The nanobody covered a patch of helices and connecting loops on its target, a methylated-DNA-[protein]-cysteine S-methyltransferase DNA binding domain-containing protein from Hyphomicrobiales. This surface mixed aliphatic and aromatic side chains with charged residues and accessible backbone.

Target sequence: MKSWTDRLNTPGVNGIRATPRTMGDVVEGQPMLVPTPRQVDDFIRTIPTGQSLSVRELRSGLARRHGADVTCPVTIGYHLRTVAEAANEDIERGMAIADVTPFWRVLDGKTPTTGRLSFGAAFVREQREREGLEP

Starting nanobody: EVQLVESGGGLVQPGGSLRLSCVGSGRLDYYNSFGWYRQAPGQEPEFLARIIGFSKTEYADSVKGRFTISRDLAKSTVYLQMDYLKPEDTAVYYCNARLTFTGEEAWGQGTQVTVSS

The predicted pose of the binder on its target:
């Protein structure tokens, strides 16, 4: 099985494509970004301490950055988990907490991805509280 | 250069409990490992417990099941809950923060725990 760090750095299907059908907040035919995990990680690294983005805001920012109208709502959750789990691997390799991708500035207690993290949700809550963000 | 200050030590009877606290004067998130050690007079320092990264804990066999490490990064504090204390637990207890990639460490000054029988 690939490590989460390997998954972070190995692009799957990606690029801009027409939205195949209307669902949620995407409309059929819109240019839609299918992001790589690295693109998600790089964007999250731009969020300053004490600020946060909802998943919807992250998707909007990613689409704008990459010249699309929308970001795929399915793959974003998958990549958010990859980013958070890879950050855990970076910590275990010896990286400072302050230097890993600050995934807690997107993930919160209500985000479904947070419930899937191998290291539990408590760290997300602690870091958001530390930065003055809602848990 | 975080400054670490331990507290919560004292005199306790065998079988008793104490909770140690270690407060950092600055940001603890410049480290990735937080732990407790102890040293009795005339003995080498002994590792007790650590938290590595987000949630991983490790315990020395001598204290496993009796001691529990925890952390609250929002309060810049690391804790050691010590239960079922024995006279051999008598020592000065030290808090440590480490960045494991570089080996950079910060240490507290220690807090005395005395278990009288």
């Amino acid at each position: 099985m690939k490590s989460w760090t390997d998954r972070l750095n190995t692009p799957g299907v990606n690029g801009i494509r027409a939205t195949p059908r209307t669902m949620g907040d995407v409309v059929e035919g819109q240019p839609m970004l299918v992001p790589t995990p690295r693109q998600v990680d790089d964007f999250i690294r731009t969020i300053p301490t004490g600020q946060s983005l909802s998943v919807r805001e992250l998707r909007s920012g990613l689409a704008r950055r990459h010249g699309a109208d929308v970001t795929c709502p399915v793959t974003i959750g998958y990549h958010l988990r990859t980013v958070a789990e890879a950050a855990n691997e970076d910590i275990e390799r010896g990286m400072a907490i302050a230097d890993v991708t600050p995934f807690w500035r997107v993930l919160d207690g209500k985000t479904p991805t947070t419930g899937r993290l191998s290291f539990g949700a408590a760290f997300v809550r602690e870091q958001r509280e530390r930065e003055g963000l809602e848990p | 250069e975080v400054q670490l200050v331990e507290s919560g030590g004292g005199l306790v009877q065998p079988g008793g409990s104490l909770r140690l606290s270690c407060v950092g004067s600055g940001r603890l998130d410049y480290y990735n490992s937080f732990g407790w050690y102890r040293q009795a007079p005339g003995q080498e320092p002994e590792f007790l417990a650590r938290i590595i990264g987000f949630s991983k804990t490790e315990y020395a066999d001598s204290v496993k099941g009796r001691f529990t490490i925890s952390r609250d990064l929002a309060k810049s504090t690391v804790y050691l809950q010590m239960d079922y204390l024995k006279p051999e637990d008598t020592a000065v207890y030290y808090c440590n923060a480490r960045l494991t990639f570089t080996g950079e460490e910060a240490w507290g000054q220690g807090t005395q725990v005395t278990v009288s029988s």

All structures were computed, and each variant's rank reflects predicted rather than measured binding. Residues are numbered sequentially along each chain, not by an antibody scheme.

In the starting design, the binder's CDR1 hydrogen-bonded to the backbone of target Ile91, Ile97 and Ala98, while CDR2 lay against target Ile91, Phe103, Phe119 and Phe123. Every change below was made in the binder and compared with the reference, the best design up to that point.

Phe54Tyr, in CDR2, ranked far lower than the starting design. The phenylalanine had nestled among target Ala87, Asn88, Ile91, Phe103, Phe119 and Phe123, whereas the tyrosine variant could not be placed reliably. This largely nonpolar pocket probably accommodated the added hydroxyl poorly.

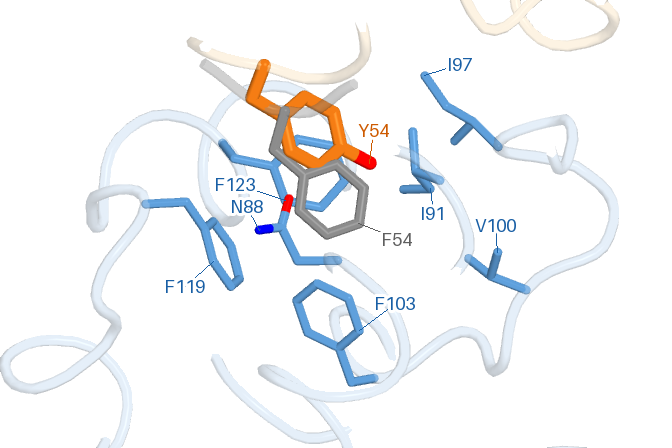
Phe54Tyr near target Ile91, Phe103, Phe119 and Phe123, with the old side chain gray, the new one orange and target residues blue. Each close-up shows one of several predicted models, with close polar atoms joined by dashes; a bond that most other predictions lack is treated as absent in the text.

Leu28Ile, in CDR1, ranked higher and became the reference. Both side chains only grazed target Arg130, but binder Asn32 gained contact with target Ile91, and framework Leu73 reached target Ile97 and formed a backbone hydrogen bond to Glu126. Binder Asp29 and Ala74 lost packing against Arg130. The β-branched isoleucine may have acted indirectly, by adjusting the loop's shape.

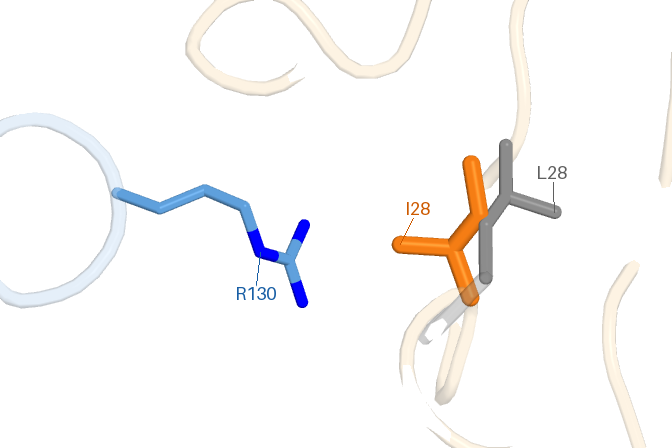
Leu28Ile beside target Arg130.

With Phe54Ile, the design ranked far lower. The smaller side chain kept target Asn88, Ile91, Phe119 and Phe123 but no longer reached Ala87 or Phe103. Despite some new contacts elsewhere, hydrogen bonds from binder Tyr31 and Ser55 to the backbone of target Ile97 and Phe119, respectively, disappeared. In this background, isoleucine apparently seated the binder less well.

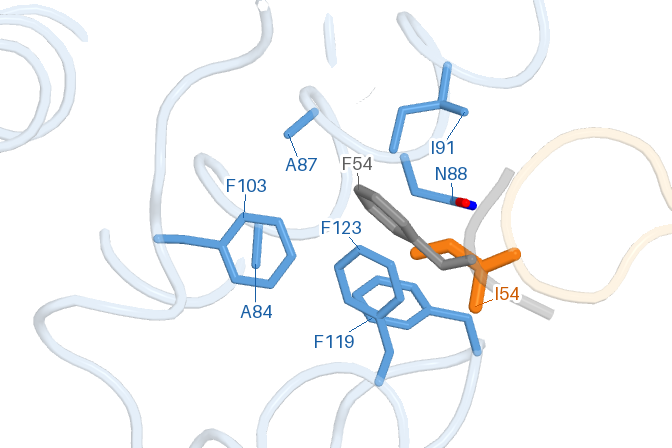
Phe54Ile among target Ala87, Ile91, Phe103, Phe119 and Phe123.

Asp29Phe/Phe54Tyr/Ser55Val also ranked far lower, and no dependable complex emerged. In the reference, binder Asp29 in CDR1 had formed backbone hydrogen bonds with target Ile97 and Ala98, and Ser55 had bonded to the backbone of target Phe119. The tyrosine already tested could have accounted for the drop, leaving the other changes unresolved.

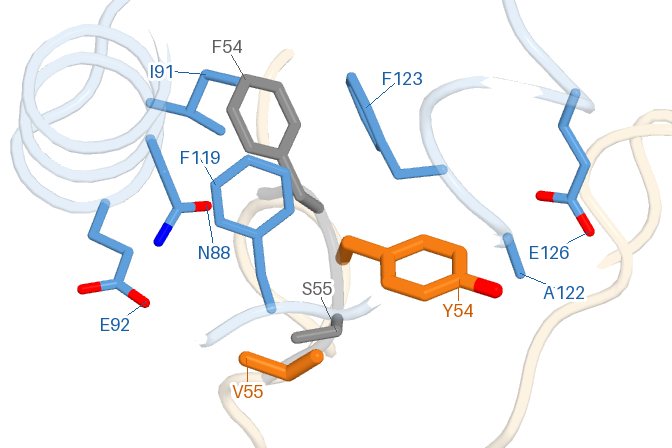
Phe54Tyr and Ser55Val near target Ile91, Phe119 and Phe123.

Asp29Ser/Phe54Tyr/Thr100Arg fell far below the reference, with its placement uncertain. It removed the charge at binder position 29 and added one in CDR3, where Thr100 had brushed target Arg93 and Gly94. Repulsion from Arg93 was conceivable but could not be separated from the effect of Tyr54.

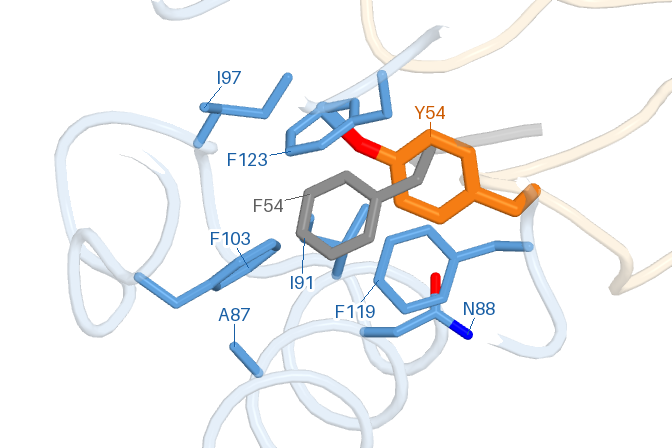
Phe54Tyr near target Ala87, Ile91, Phe103 and Phe123.

Asp29Phe/Phe54Tyr/Leu99Arg likewise ranked far lower. Binder Leu99, in CDR3, had made a nonpolar contact with target Ala96, which a charged side chain might suit less well. However, the variant again carried Tyr54 and had no reliable binding mode, so the arginine's role remained unknown.

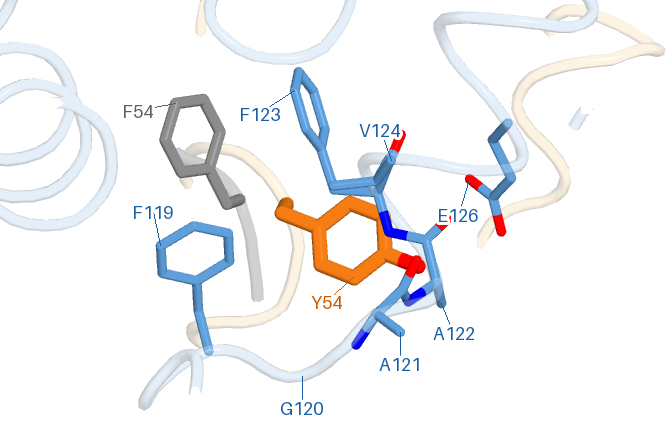
Phe54Tyr, laid onto the earlier design's pose, near target Phe119, Ala122, Phe123 and Glu126.

Phe34Tyr, in CDR1, ranked far lower. The phenylalanine had only skimmed target Ile97, yet adding a hydroxyl left the complex poorly defined. So slight a contact did not explain the size of the loss.

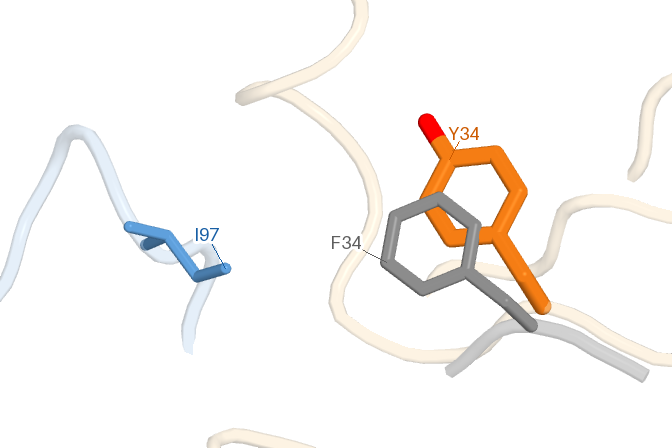
Phe34Tyr beside target Ile97.

The combination Phe34Tyr/Phe54Ile/Phe101Leu ranked higher, and all three changes were carried forward. Binder Tyr34 now rested against target Ile97. Ile54 contacted target Asn88, Ile91, Phe119 and Phe123 and added a backbone hydrogen bond to Asn88, while Leu101 in CDR3 touched target Gly94 as the phenylalanine had. Binder Asp29 regained packing against target Arg130, although Ser55 and Ser76 lost their hydrogen bonds to target Phe119 and Arg130, respectively.

Since Phe34Tyr and Phe54Ile had each ranked far lower alone, their effects evidently depended on context. Phe101Leu was not tested separately, so no single change could be credited.

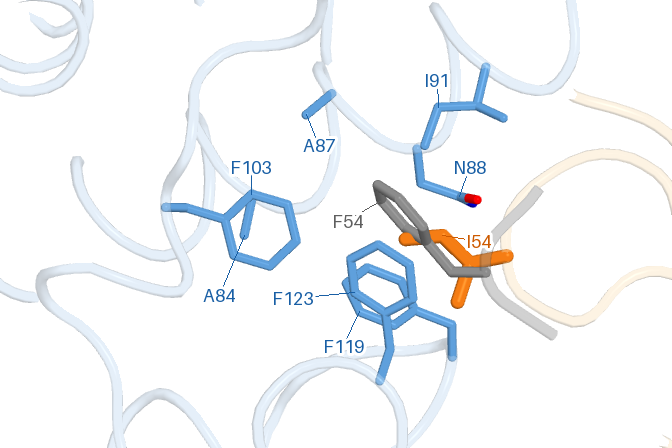
Phe54Ile among target Asn88, Ile91, Phe119 and Phe123.

Against this new reference, Thr100Met ranked far lower and gave no trustworthy arrangement. The threonine's faint contacts with target Arg93 and Gly94 offered little explanation. A short, β-branched residue may have helped to shape CDR3.

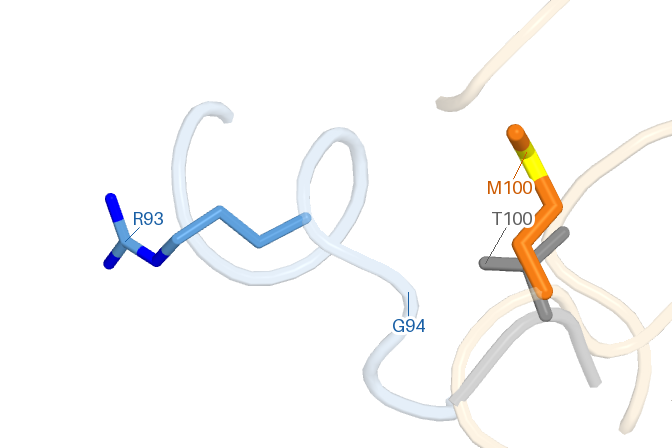
Thr100Met near target Arg93 and Gly94.

Asp29Phe/Ser33Asn/Gly53Ser ranked far lower too, without a settled binding mode. Binder Asp29 had paired with the backbone of target Ile97 and Ala98 and formed a salt bridge with Arg130, which phenylalanine cannot make. Binder Ser33 had no consistent contact, and Gly53 in CDR2 lay just within reach of target Asn88, Ile91 and Glu92. Removing the aspartate was a plausible cause, though not isolated here.

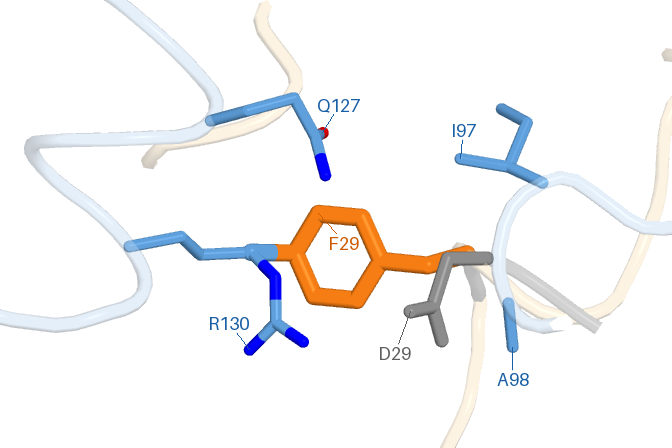
Asp29Phe near target Ile97, Ala98, Gln127 and Arg130.

A large fall in rank followed Tyr30Arg/Gly53Arg/Leu101Trp, for which no reliable complex was predicted. Binder Tyr30 in CDR1 had leaned on target Ala98, and Leu101 on target Gly94. Replacing Gly53 with a long arginine may have crowded the target helix bearing Asn88 and Glu92, but any of the changes could have contributed.

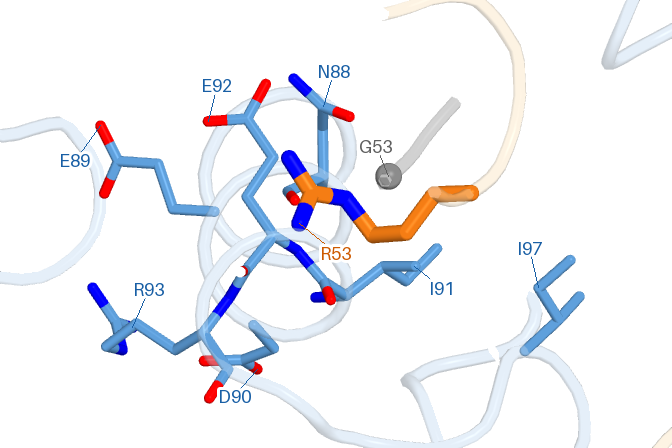
Gly53Arg, laid onto the earlier design's pose, near target Asn88, Ile91 and Glu92.

Leu101Arg ranked about level with the reference and was not retained. Arginine met target Gly94 just as leucine had, suggesting that this contact needed no particular side-chain chemistry.

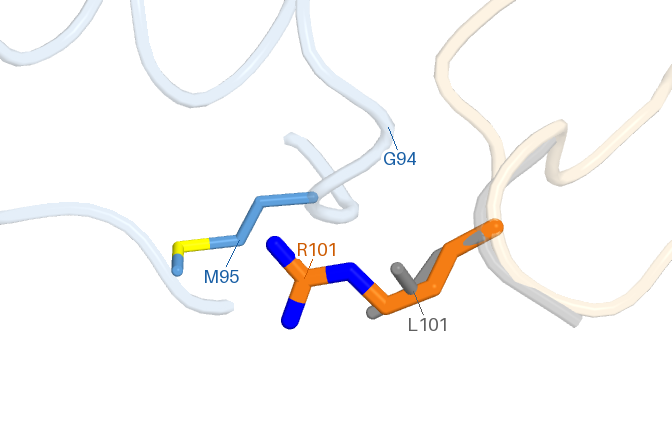
Leu101Arg beside target Gly94 and Met95.

Tyr30Leu also left the rank essentially unchanged, and the reference stood. Leucine exchanged the ring's contact with target Ala98 for glancing contacts with Ala96 and Ala98, so the aromatic ring appeared to contribute little.

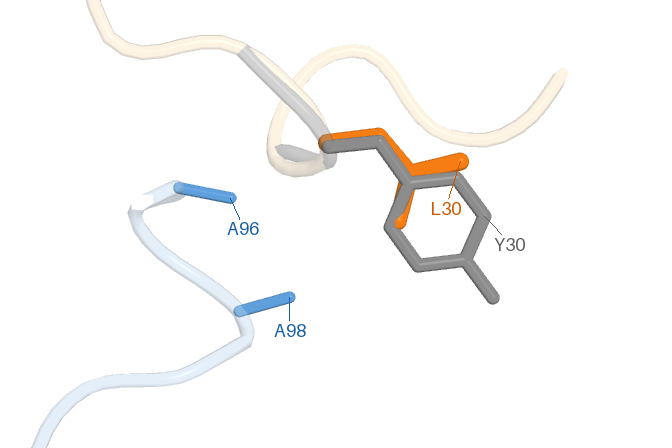
Tyr30Leu beside target Ala96 and Ala98.

Asp29Phe on its own ranked far lower. The ring still touched target Arg130, but the salt bridge was gone, as were the backbone hydrogen bonds to target Ile97 and Ala98. Binder Tyr31 and Tyr34 also lost their hold on Ile97. Because backbone bonds vanished after a side-chain change, the small, acidic aspartate probably helped to keep the whole CDR1 loop in register.

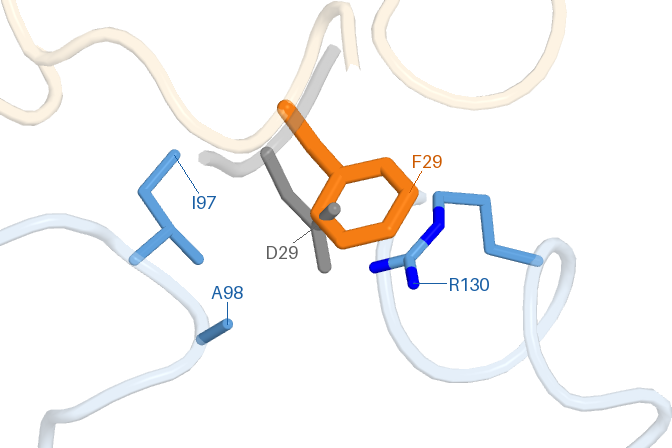
Asp29Phe near target Ile97, Ala98 and Arg130.

Ile28Val/Asp29Tyr/Ser55Ala ranked far below the reference. Binder Tyr29 lay against target Ile97, Gln127 and Arg130 without the aspartate's salt bridge or backbone bonds, and binder Tyr30 and Tyr31 lost their links to target Ala98 and Ile97. Val28 no longer reached Arg130, while Ala55 grazed target Phe119 as serine had. The pattern resembled Asp29Phe and pointed to position 29, without excluding the other changes.

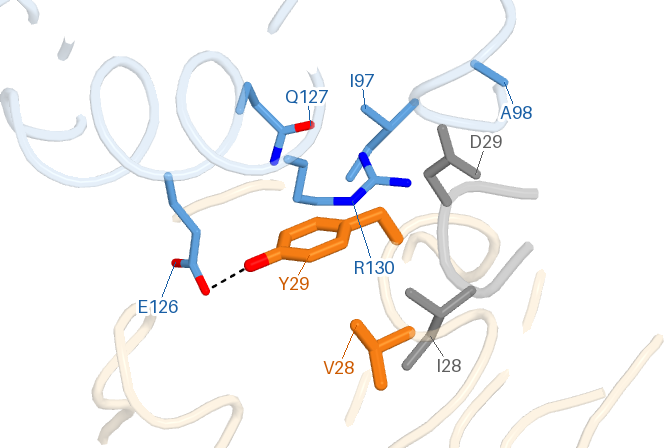
Asp29Tyr and Ile28Val near target Ile97, Ala98, Gln127 and Arg130.

Ile54Tyr ranked far lower. The tyrosine gave up target Asn88, Ile91 and Phe119, lying instead against Ala122, Phe123 and Glu126 and hydrogen-bonding to Glu126. Binder Asp29 and Tyr30 lost packing against target Ile97 and Ala98, respectively. The hydroxyl seemed to find a polar partner at the cost of leaving the pocket, consistent with the earlier Tyr54 variants.

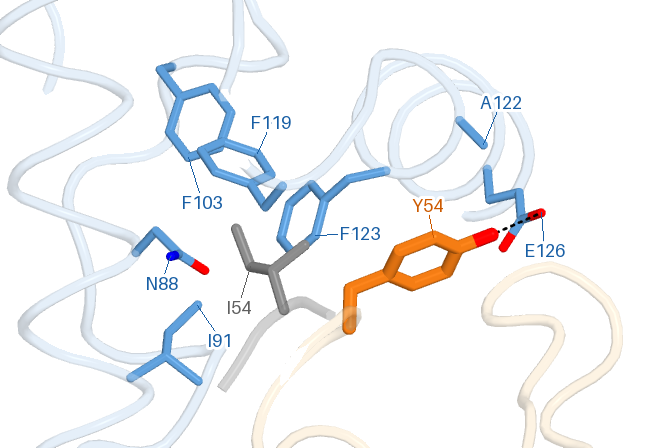
Ile54Tyr near target Ile91, Phe119, Ala122, Phe123 and Glu126.

Asn32Leu, in CDR1, dropped far down the ranking and could not be positioned with confidence. The asparagine had hydrogen-bonded to the backbone of target Ile91 and fitted against Ile91 and Gly94. Leucine is similar in size but lacks the amide, so the lost hydrogen bond was the likely cause.

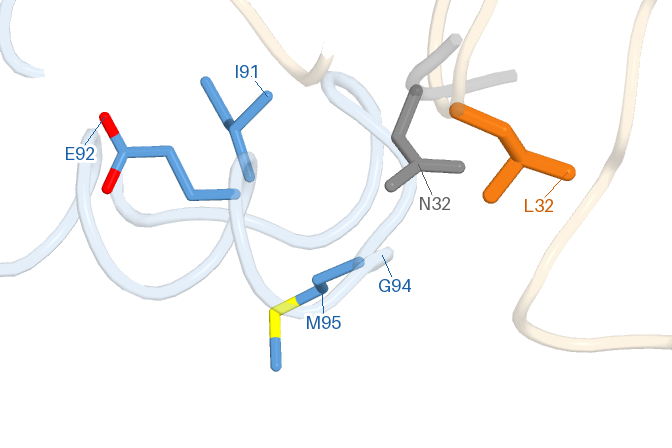
Asn32Leu near target Ile91 and Gly94.

Tyr30Trp/Ser55Gly/Leu101Arg ranked far lower. Binder Trp30 made only light contact with target Ala96 and Ala98, and Gly55 lost touch with target Phe119. Arg101 gained a backbone hydrogen bond with target Gly94, and framework Arg71 a salt bridge with target Glu126, but Tyr31 lost its bond to target Ile97 and Asn32 its packing against Ile91. As Leu101Arg alone had been neutral, the bulky tryptophan, the flexible glycine or the combination probably unsettled the interface.

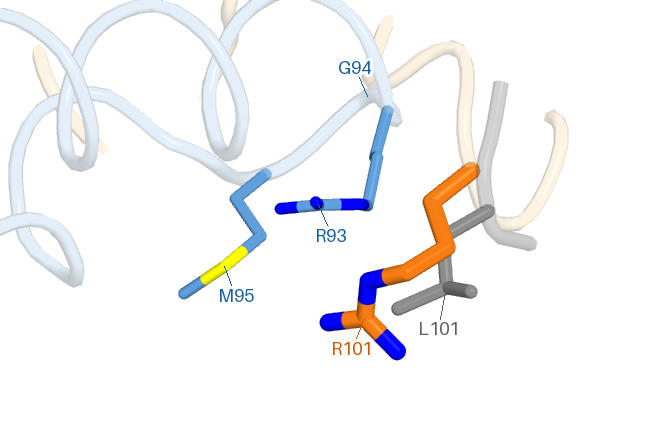
Leu101Arg near target Arg93, Gly94 and Met95.

The best design overall carried Leu28Ile/Phe34Tyr/Phe54Ile/Phe101Leu. It ranked far higher than the starting nanobody, and its interface was predicted with confidence.

Final nanobody: EVQLVESGGGLVQPGGSLRLSCVGSGRIDYYNSYGWYRQAPGQEPEFLARIIGISKTEYADSVKGRFTISRDLAKSTVYLQMDYLKPEDTAVYYCNARLTLTGEEAWGQGTQVTVSS

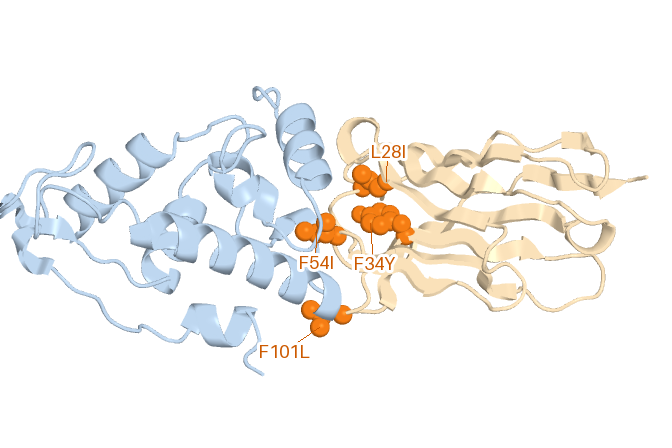
The final complex, with the target pale blue, the binder pale orange and side chains that differ from the start as orange spheres.

On this target, the predictions favored a CDR1 held closely against the backbone. That meant aspartate at binder position 29, beside target Ile97, Ala98 and Arg130, the backbone of Tyr31 bonded to target Ile97, and asparagine at 32 bonded to target Ile91, with isoleucine preferred to leucine at 28. Binder position 54 called for a nonpolar side chain against target Ile91, Phe119 and Phe123, with isoleucine favored only in the company of Tyr34 and Leu101. Framework Leu73 and Ala74 extended the interface along the target helix spanning Phe123 to Arg130.

Binder position 30 tolerated leucine and position 101 arginine. The predictions disfavored tyrosine at 54, an aromatic ring at 29, leucine at 32, methionine at 100, and either Phe34Tyr or Phe54Ile introduced alone. New peripheral contacts did not make up for losing the CDR1 hydrogen bonds to the target's backbone.